The target is a bacterial protein annotated as containing a cysteinyl-tRNA ligase anticodon binding domain.

Target sequence: MGQVLGLLPADYAELEEKGGGDLDALMQILIDIRNKLRKEKQFALADEIRDRLKQAGIELKDTPQGTEWKLV

Starting nanobody, numbered sequentially along the chain: QVQLQESGGGLVQPGGSLRLSCAASGSTISNYVLGWYRQAPGKQRELVAAILPGGNTGYADSVKGRFTISRDNAKNTVYLQMNSLKPEDTAVYYCTAFDLRTLAFYWGQGTQVTVSS

Backbone model:
Amino acid sequence: MGQVLGLLPADYAELEEKGGGDLDALMQILIDIRNKLRKEKQFALADEIRDRLKQAGIELKDTPQGTEWKLV
Amino acid sequence: QVQLQESGGGLVQPGGSLRLSCAASGSTISNYVLGWYRQAPGKQRELVAAILPGGNTGYADSVKGRFTISRDNAKNTVYLQMNSLKPEDTAVYYCTAFDLRTLAFYWGQGTQVTVSS
Repeated sequence: MGQVLGLLPADYAELEEKGGGDLDALMQILIDIRNKLRKEKQFALADEIRDRLKQAGIELKDTPQGTEWKLV
Repeated sequence: QVQLQESGGGLVQPGGSLRLSCAASGSTISNYVLGWYRQAPGKQRELVAAILPGGNTGYADSVKGRFTISRDNAKNTVYLQMNSLKPEDTAVYYCTAFDLRTLAFYWGQGTQVTVSS
């Protein structure tokens, strides 16, 4: 059972460190799916992926070197 | 909260096939990103396949063309069809459900797949 009072700053650091590898792997696949949709010119579906991620607190940043992500 | 239970693992010869199943209970899977991770002894856990609520799929390069993830929302079940199995595919396979609203991962207990002559 998690903390009732919410997360402390140290808890955030520990959660990011402990769960980052699994989430990072999932995000890479989600980004790959979005990239395929964009190459196929299915922009509405690709935008839906970005929008749903943003609603969940994950922001995508498209750069010339690829798509990056961060928790917001 | 969703509970996940894998089945279908076992011993299979190289070149063979297996179909893993993952039954969900406690919540419907229709809105989750579903996935299969695997972990071989001494290695880090890796994501091998994922399927979005809308049906789009993605795969690790090591399994593309050999593995197929699918979902049956009516049966609340996710599957992994594994063809052309190699010794390198030997691992414990974990079914996962990822909730985009909470960023929570839900994990099954794992099922062993062993590819050996």

The structures are models, and every statement about binding is a prediction drawn from them, with nothing measured.

We begin with F105N in the nanobody's CDR3, and predicted affinity decreases sharply. In the baseline, our starting design, F105 rests against target D22, L23 and L26. The mutant cannot be placed reliably, but a small, polar asparagine is probably a poor substitute for a ring covering two leucines.

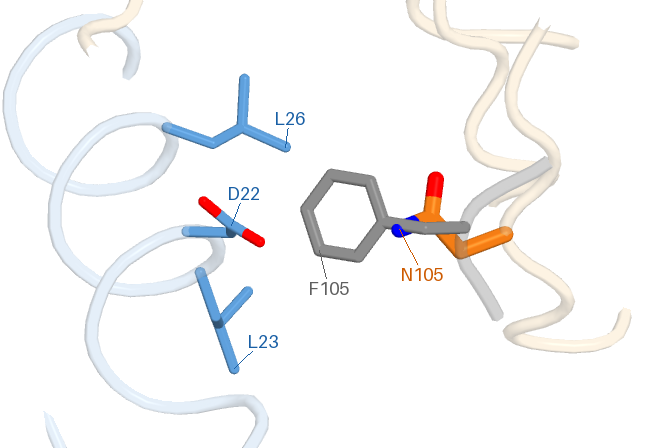
F105N on the baseline pose near D22, L23 and L26, with the old side chain gray, the new one orange and target residues blue. Dashes in these pictures mark polar contacts in a single prediction; only those that persist from model to model count as bonds in the text.

Next comes L52D in CDR2, with a large decrease in predicted affinity. The original leucine sits among target L30, I33 and I49, all hydrophobic. Aspartate would have to give up water there with no partner for its charge, which may be why no convincing complex emerges.

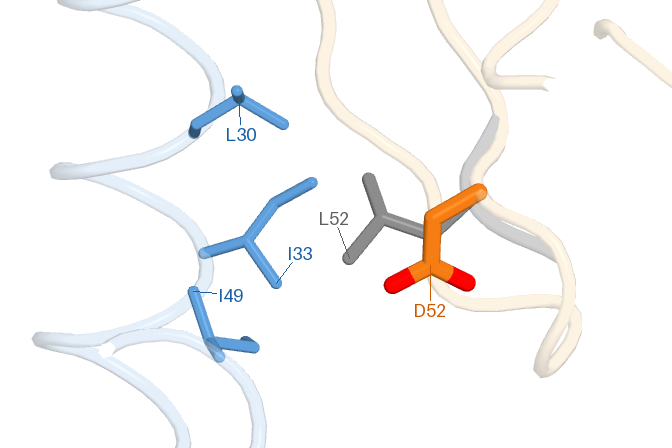
L52D on the baseline pose, with target L30, I33 and I49.

With A50L, also in CDR2, predicted affinity decreases steeply. The alanine only grazes target L26 and I29, so you might imagine room for more. Yet the mutant's placement is uncertain, suggesting that leucine crowds the interface.

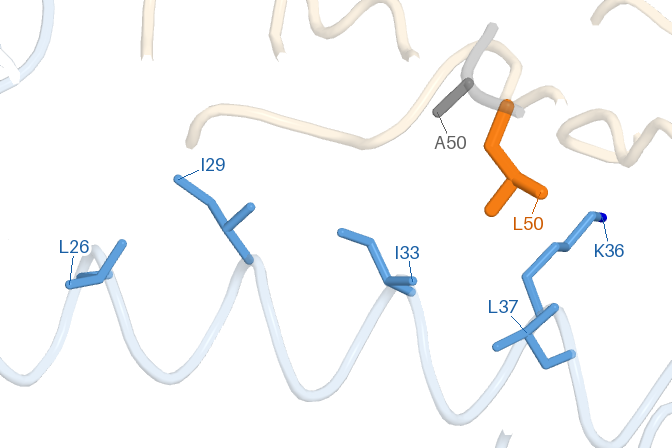
A50L with target L26, I29, I33, K36 and L37.

Back in CDR3, F98L greatly decreases predicted affinity. F98 lies against target L23 and L26, sharing both with F105. Leucine keeps the hydrophobic character but gives no dependable pose, so the ring's size or flat shape may matter.

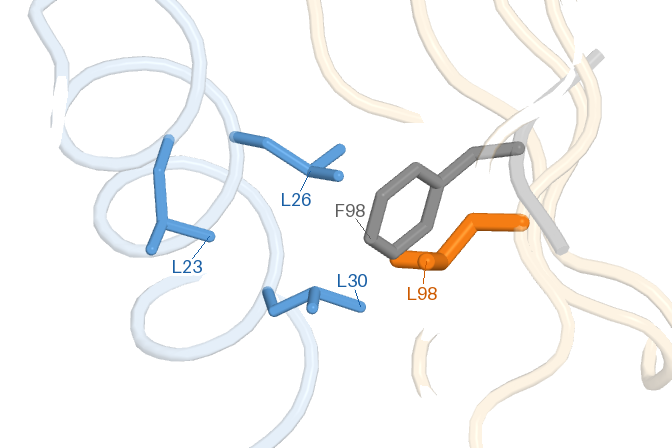
F98L with target L23, L26 and L30.

For G58L in CDR2, the decrease in predicted affinity is large. The glycine brushes target I29 and I33, and the leucine mutant has no well-defined binding mode. Having no side chain may be what lets this stretch approach the helix.

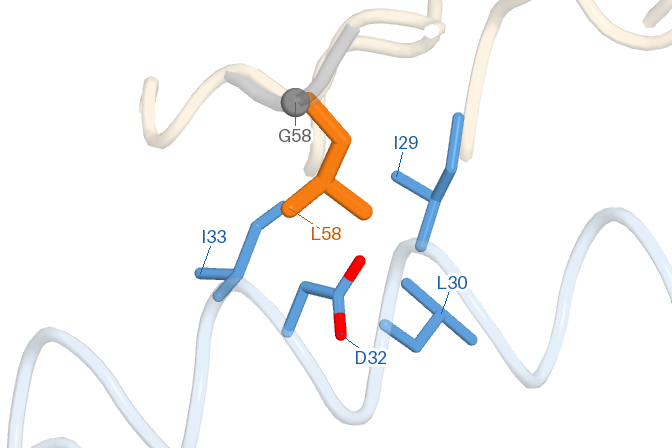
G58L on the baseline pose, with target I29, L30, D32 and I33.

Now take F98I: predicted affinity decreases sharply. We have no trustworthy contacts to compare, but isoleucine, branched close to the backbone, probably cannot cover target L23 and L26 as the ring does.

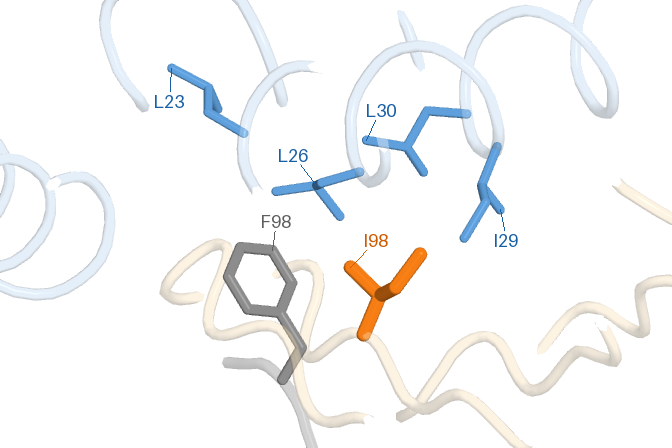
F98I with target L23, L26, I29 and L30.

The next mutant combines G58A and F105W, and predicted affinity decreases by a wide margin. One mutation adds a methyl group beside target I29 and I33, and the other enlarges the ring on D22, L23 and L26. Either could cause crowding, and the unresolved pose cannot separate them.

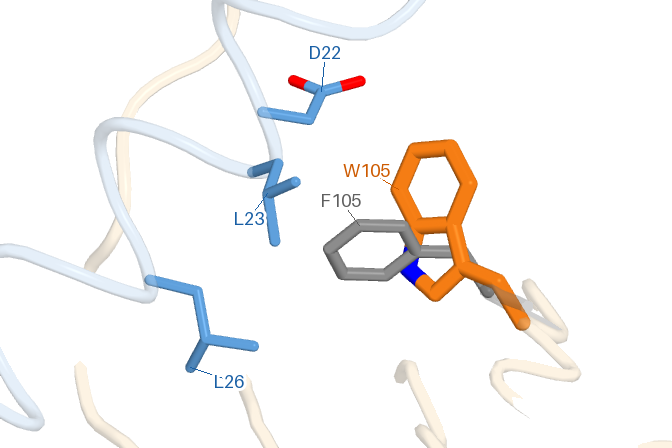
F105W on the baseline pose, with target D22, L23 and L26.

F98R brings a steep decrease in predicted affinity. A flexible, charged side chain replaces the ring on target L23 and L26, and the model finds no reliable fit. Those leucines offer nothing to offset a buried charge.

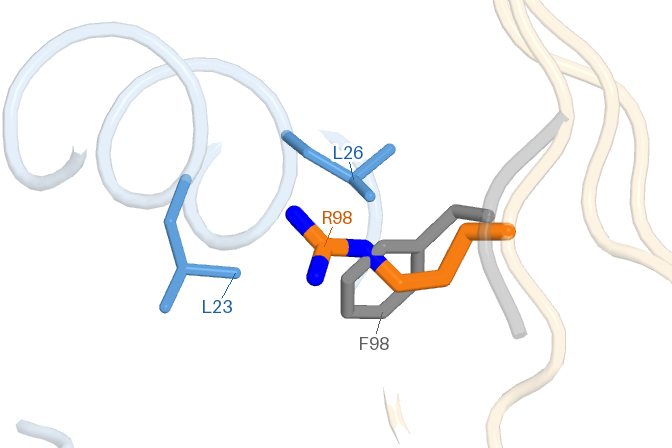
F98R on the baseline pose, with target L23 and L26.

Pair T57S in CDR2 with F98Y, and predicted affinity decreases greatly. T57 only skims target I33, while F98 is firmly against L23 and L26. Tyrosine's hydroxyl may be unwelcome among leucines, but with two mutations and an uncertain pose we cannot assign the blame.

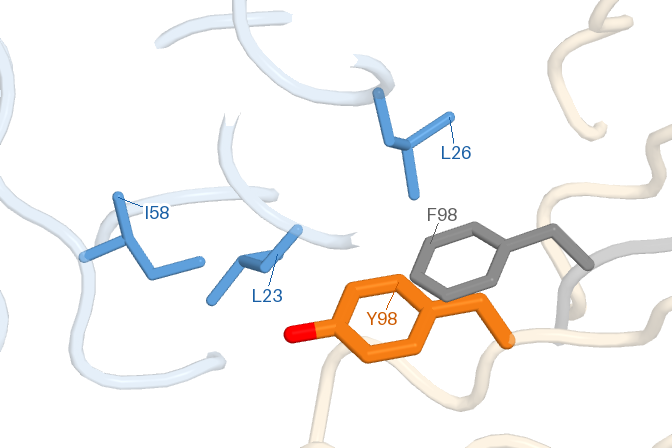
F98Y with target L23, L26 and I58.

With R101D in CDR3, predicted affinity decreases heavily. The arginine makes just a glancing contact with target A56, which does little to explain why the mutant lacks a reliable pose. Reversing the charge might disturb the loop or the wider electrostatics.

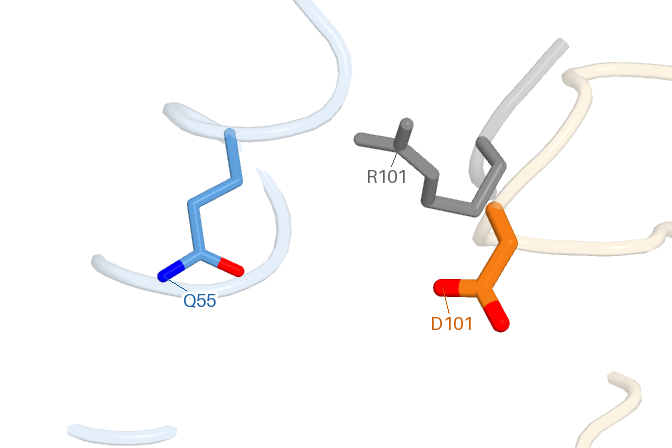
R101D on the baseline pose, with target Q55.

Now we make L52V and L100F together, and predicted affinity increases. Valine retreats from the leucine's contacts, leaving target I49 and only brushing L30 and I33. In CDR3, where L100 leaned on target R52, phenylalanine also reaches L30 and L53. Nanobody V33 settles against L30 too. The larger ring may use space the valine frees, though this mutant cannot divide the credit. Both mutations enter the baseline.

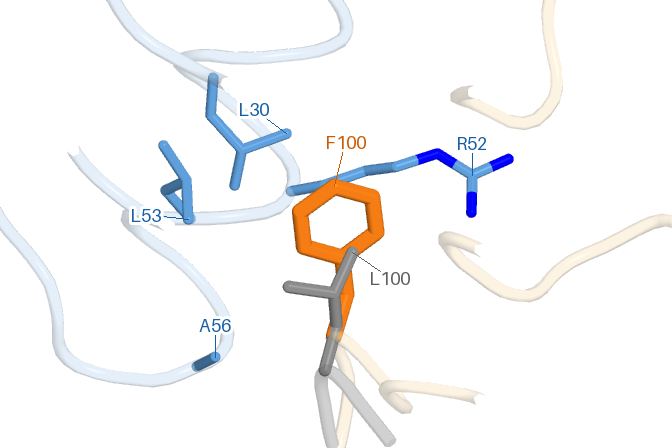
L100F with target L30, R52, L53 and A56.

On that baseline, D99S in CDR3 increases predicted affinity. Neither aspartate nor serine keeps a steady contact with the target, so the contacts offer no explanation. An indirect effect through loop shape or charge is possible. We carry S99 forward.

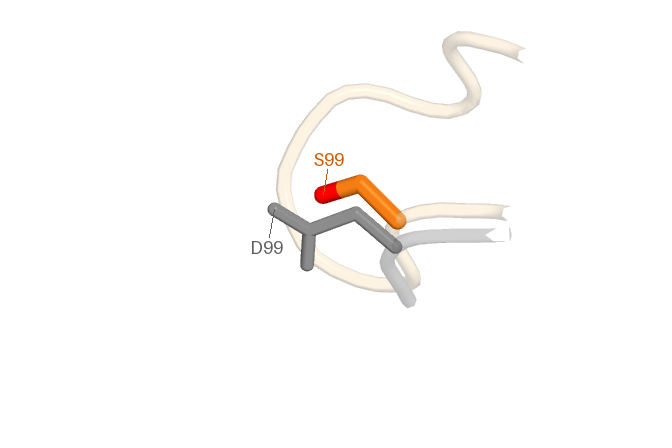
D99S, with no target residue close enough to be drawn.

G58K together with F105L produces a large decrease in predicted affinity. Lysine brings bulk and charge to where glycine brushes target I29 and I33, while leucine removes the ring from D22, L23 and L26. The complex is poorly defined, and either mutation could be responsible.

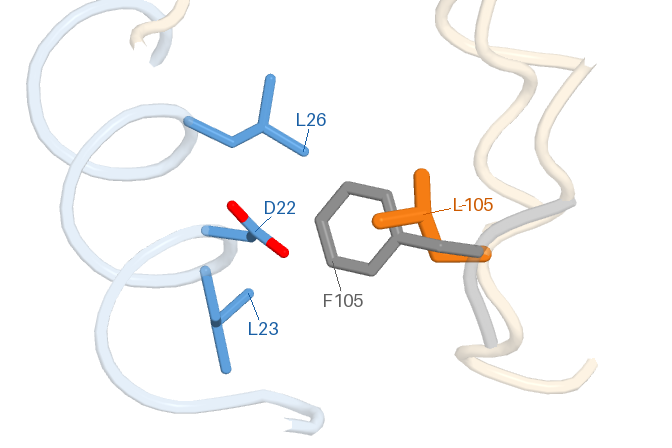
F105L on the baseline pose, with target D22, L23 and L26.

F100L restores the original leucine, and predicted affinity decreases. In the current baseline F100 lies against target R52 and L53, and leucine still reaches both, but nanobody P53 loses its contact with R52. The broader ring may cover that surface better and help seat the neighbouring loop. This isolates a benefit of F100 in this background, and we keep it.

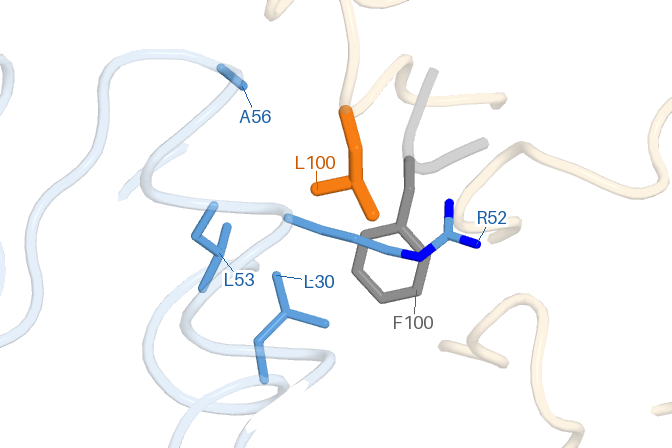
F100L with target L30, R52, L53 and A56.

Under F105P, predicted affinity decreases drastically. Proline can hardly span target D22, L23 and L26 as phenylalanine does, and it also constrains the backbone. Either effect could explain the absence of a credible pose.

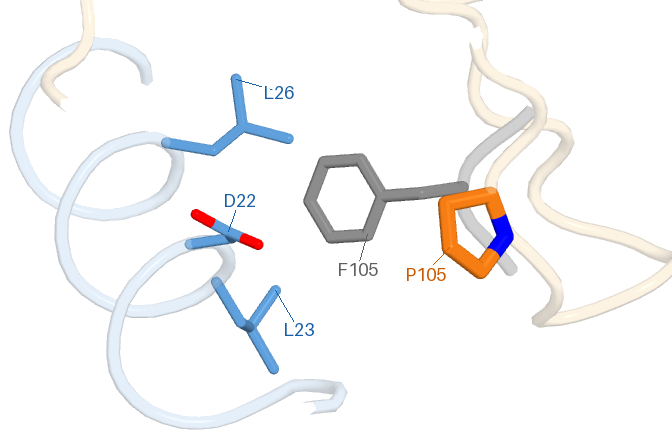
F105P on the baseline pose, with target D22, L23 and L26.

Then N56P, in CDR2: predicted affinity increases. In the baseline the asparagine rests on target I33 and L37, and proline keeps only L37, so a longer contact list is not the reason. A nonpolar ring may suit that leucine better, or proline may steady the turn. P56 joins the baseline.

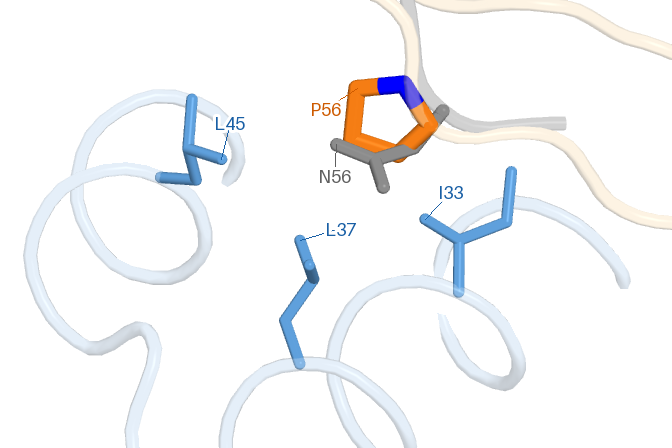
N56P with target I33, L37 and L45.

A little further along CDR2, Y59R decreases predicted affinity. Tyrosine and arginine both make only light contact with target I29, so the contacts leave this unexplained. The aromatic ring may support the nanobody's own structure, and it stays.

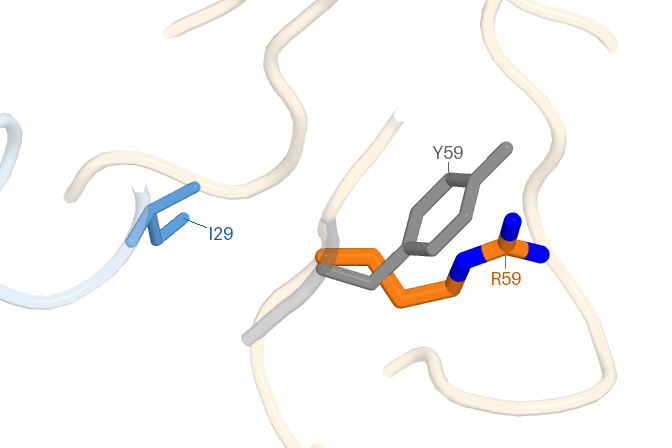
Y59R with target I29.

With F98S, the decrease in predicted affinity is large. Small, polar serine would leave target L23 and L26 poorly covered, and no reliable pose is found. As with the other replacements here, losing phenylalanine's particular fit is a plausible cause.

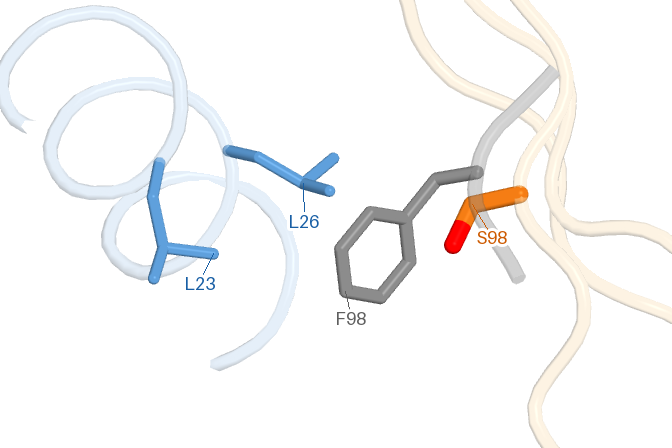
F98S on the baseline pose, with target L23 and L26.

The best design overall therefore carries L52V, N56P, D99S and L100F. Its modelled interface is confident, and its predicted affinity is far above that of the starting nanobody.

Final sequence: QVQLQESGGGLVQPGGSLRLSCAASGSTISNYVLGWYRQAPGKQRELVAAIVPGGPTGYADSVKGRFTISRDNAKNTVYLQMNSLKPEDTAVYYCTAFSFRTLAFYWGQGTQVTVSS

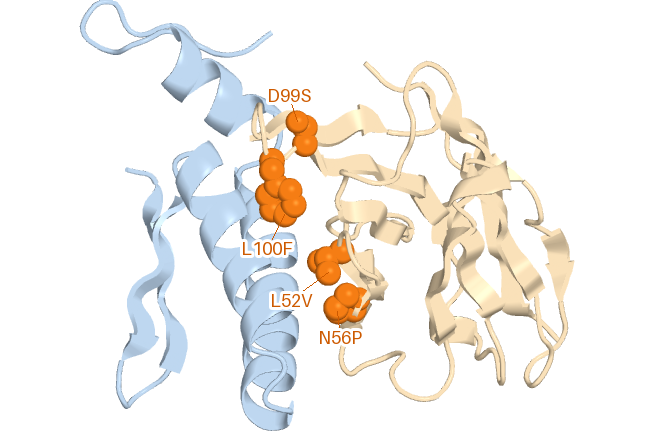
The whole final complex, with the target pale blue, the nanobody pale orange and side chains that differ from the start as orange spheres.

So what does this target want? The predictions favor close-fitting hydrophobic side chains across its helices. Keep phenylalanine at nanobody positions 98 and 105, over target L23 and L26. Position 98 does not accept even leucine or isoleucine, and every mutant altering 105 fares far worse, though the tryptophan and leucine versions carry second mutations. Position 100 prefers phenylalanine to leucine against target R52 and L53. Alongside it, nonpolar valine is tolerated at nanobody position 52, while proline is favored at 56, against target L37, and serine over aspartate at 99.

The final model also uses residues that are never varied here. Nanobody L47 covers target A25, L26 and I29, V33 meets L30, and L103 lies on A56 and I58. Target D22 takes a salt bridge from nanobody R45, a backbone hydrogen bond from Y37 and packing from W107. Target R52 hydrogen-bonds with nanobody N31 and rests against P53.

The predictions argue against added bulk at nanobody A50 and G58, against charge at positions 52 and 98, and against swapping R101 for aspartate or Y59 for arginine. In these models, a residue that hardly touches the target is not necessarily free to change.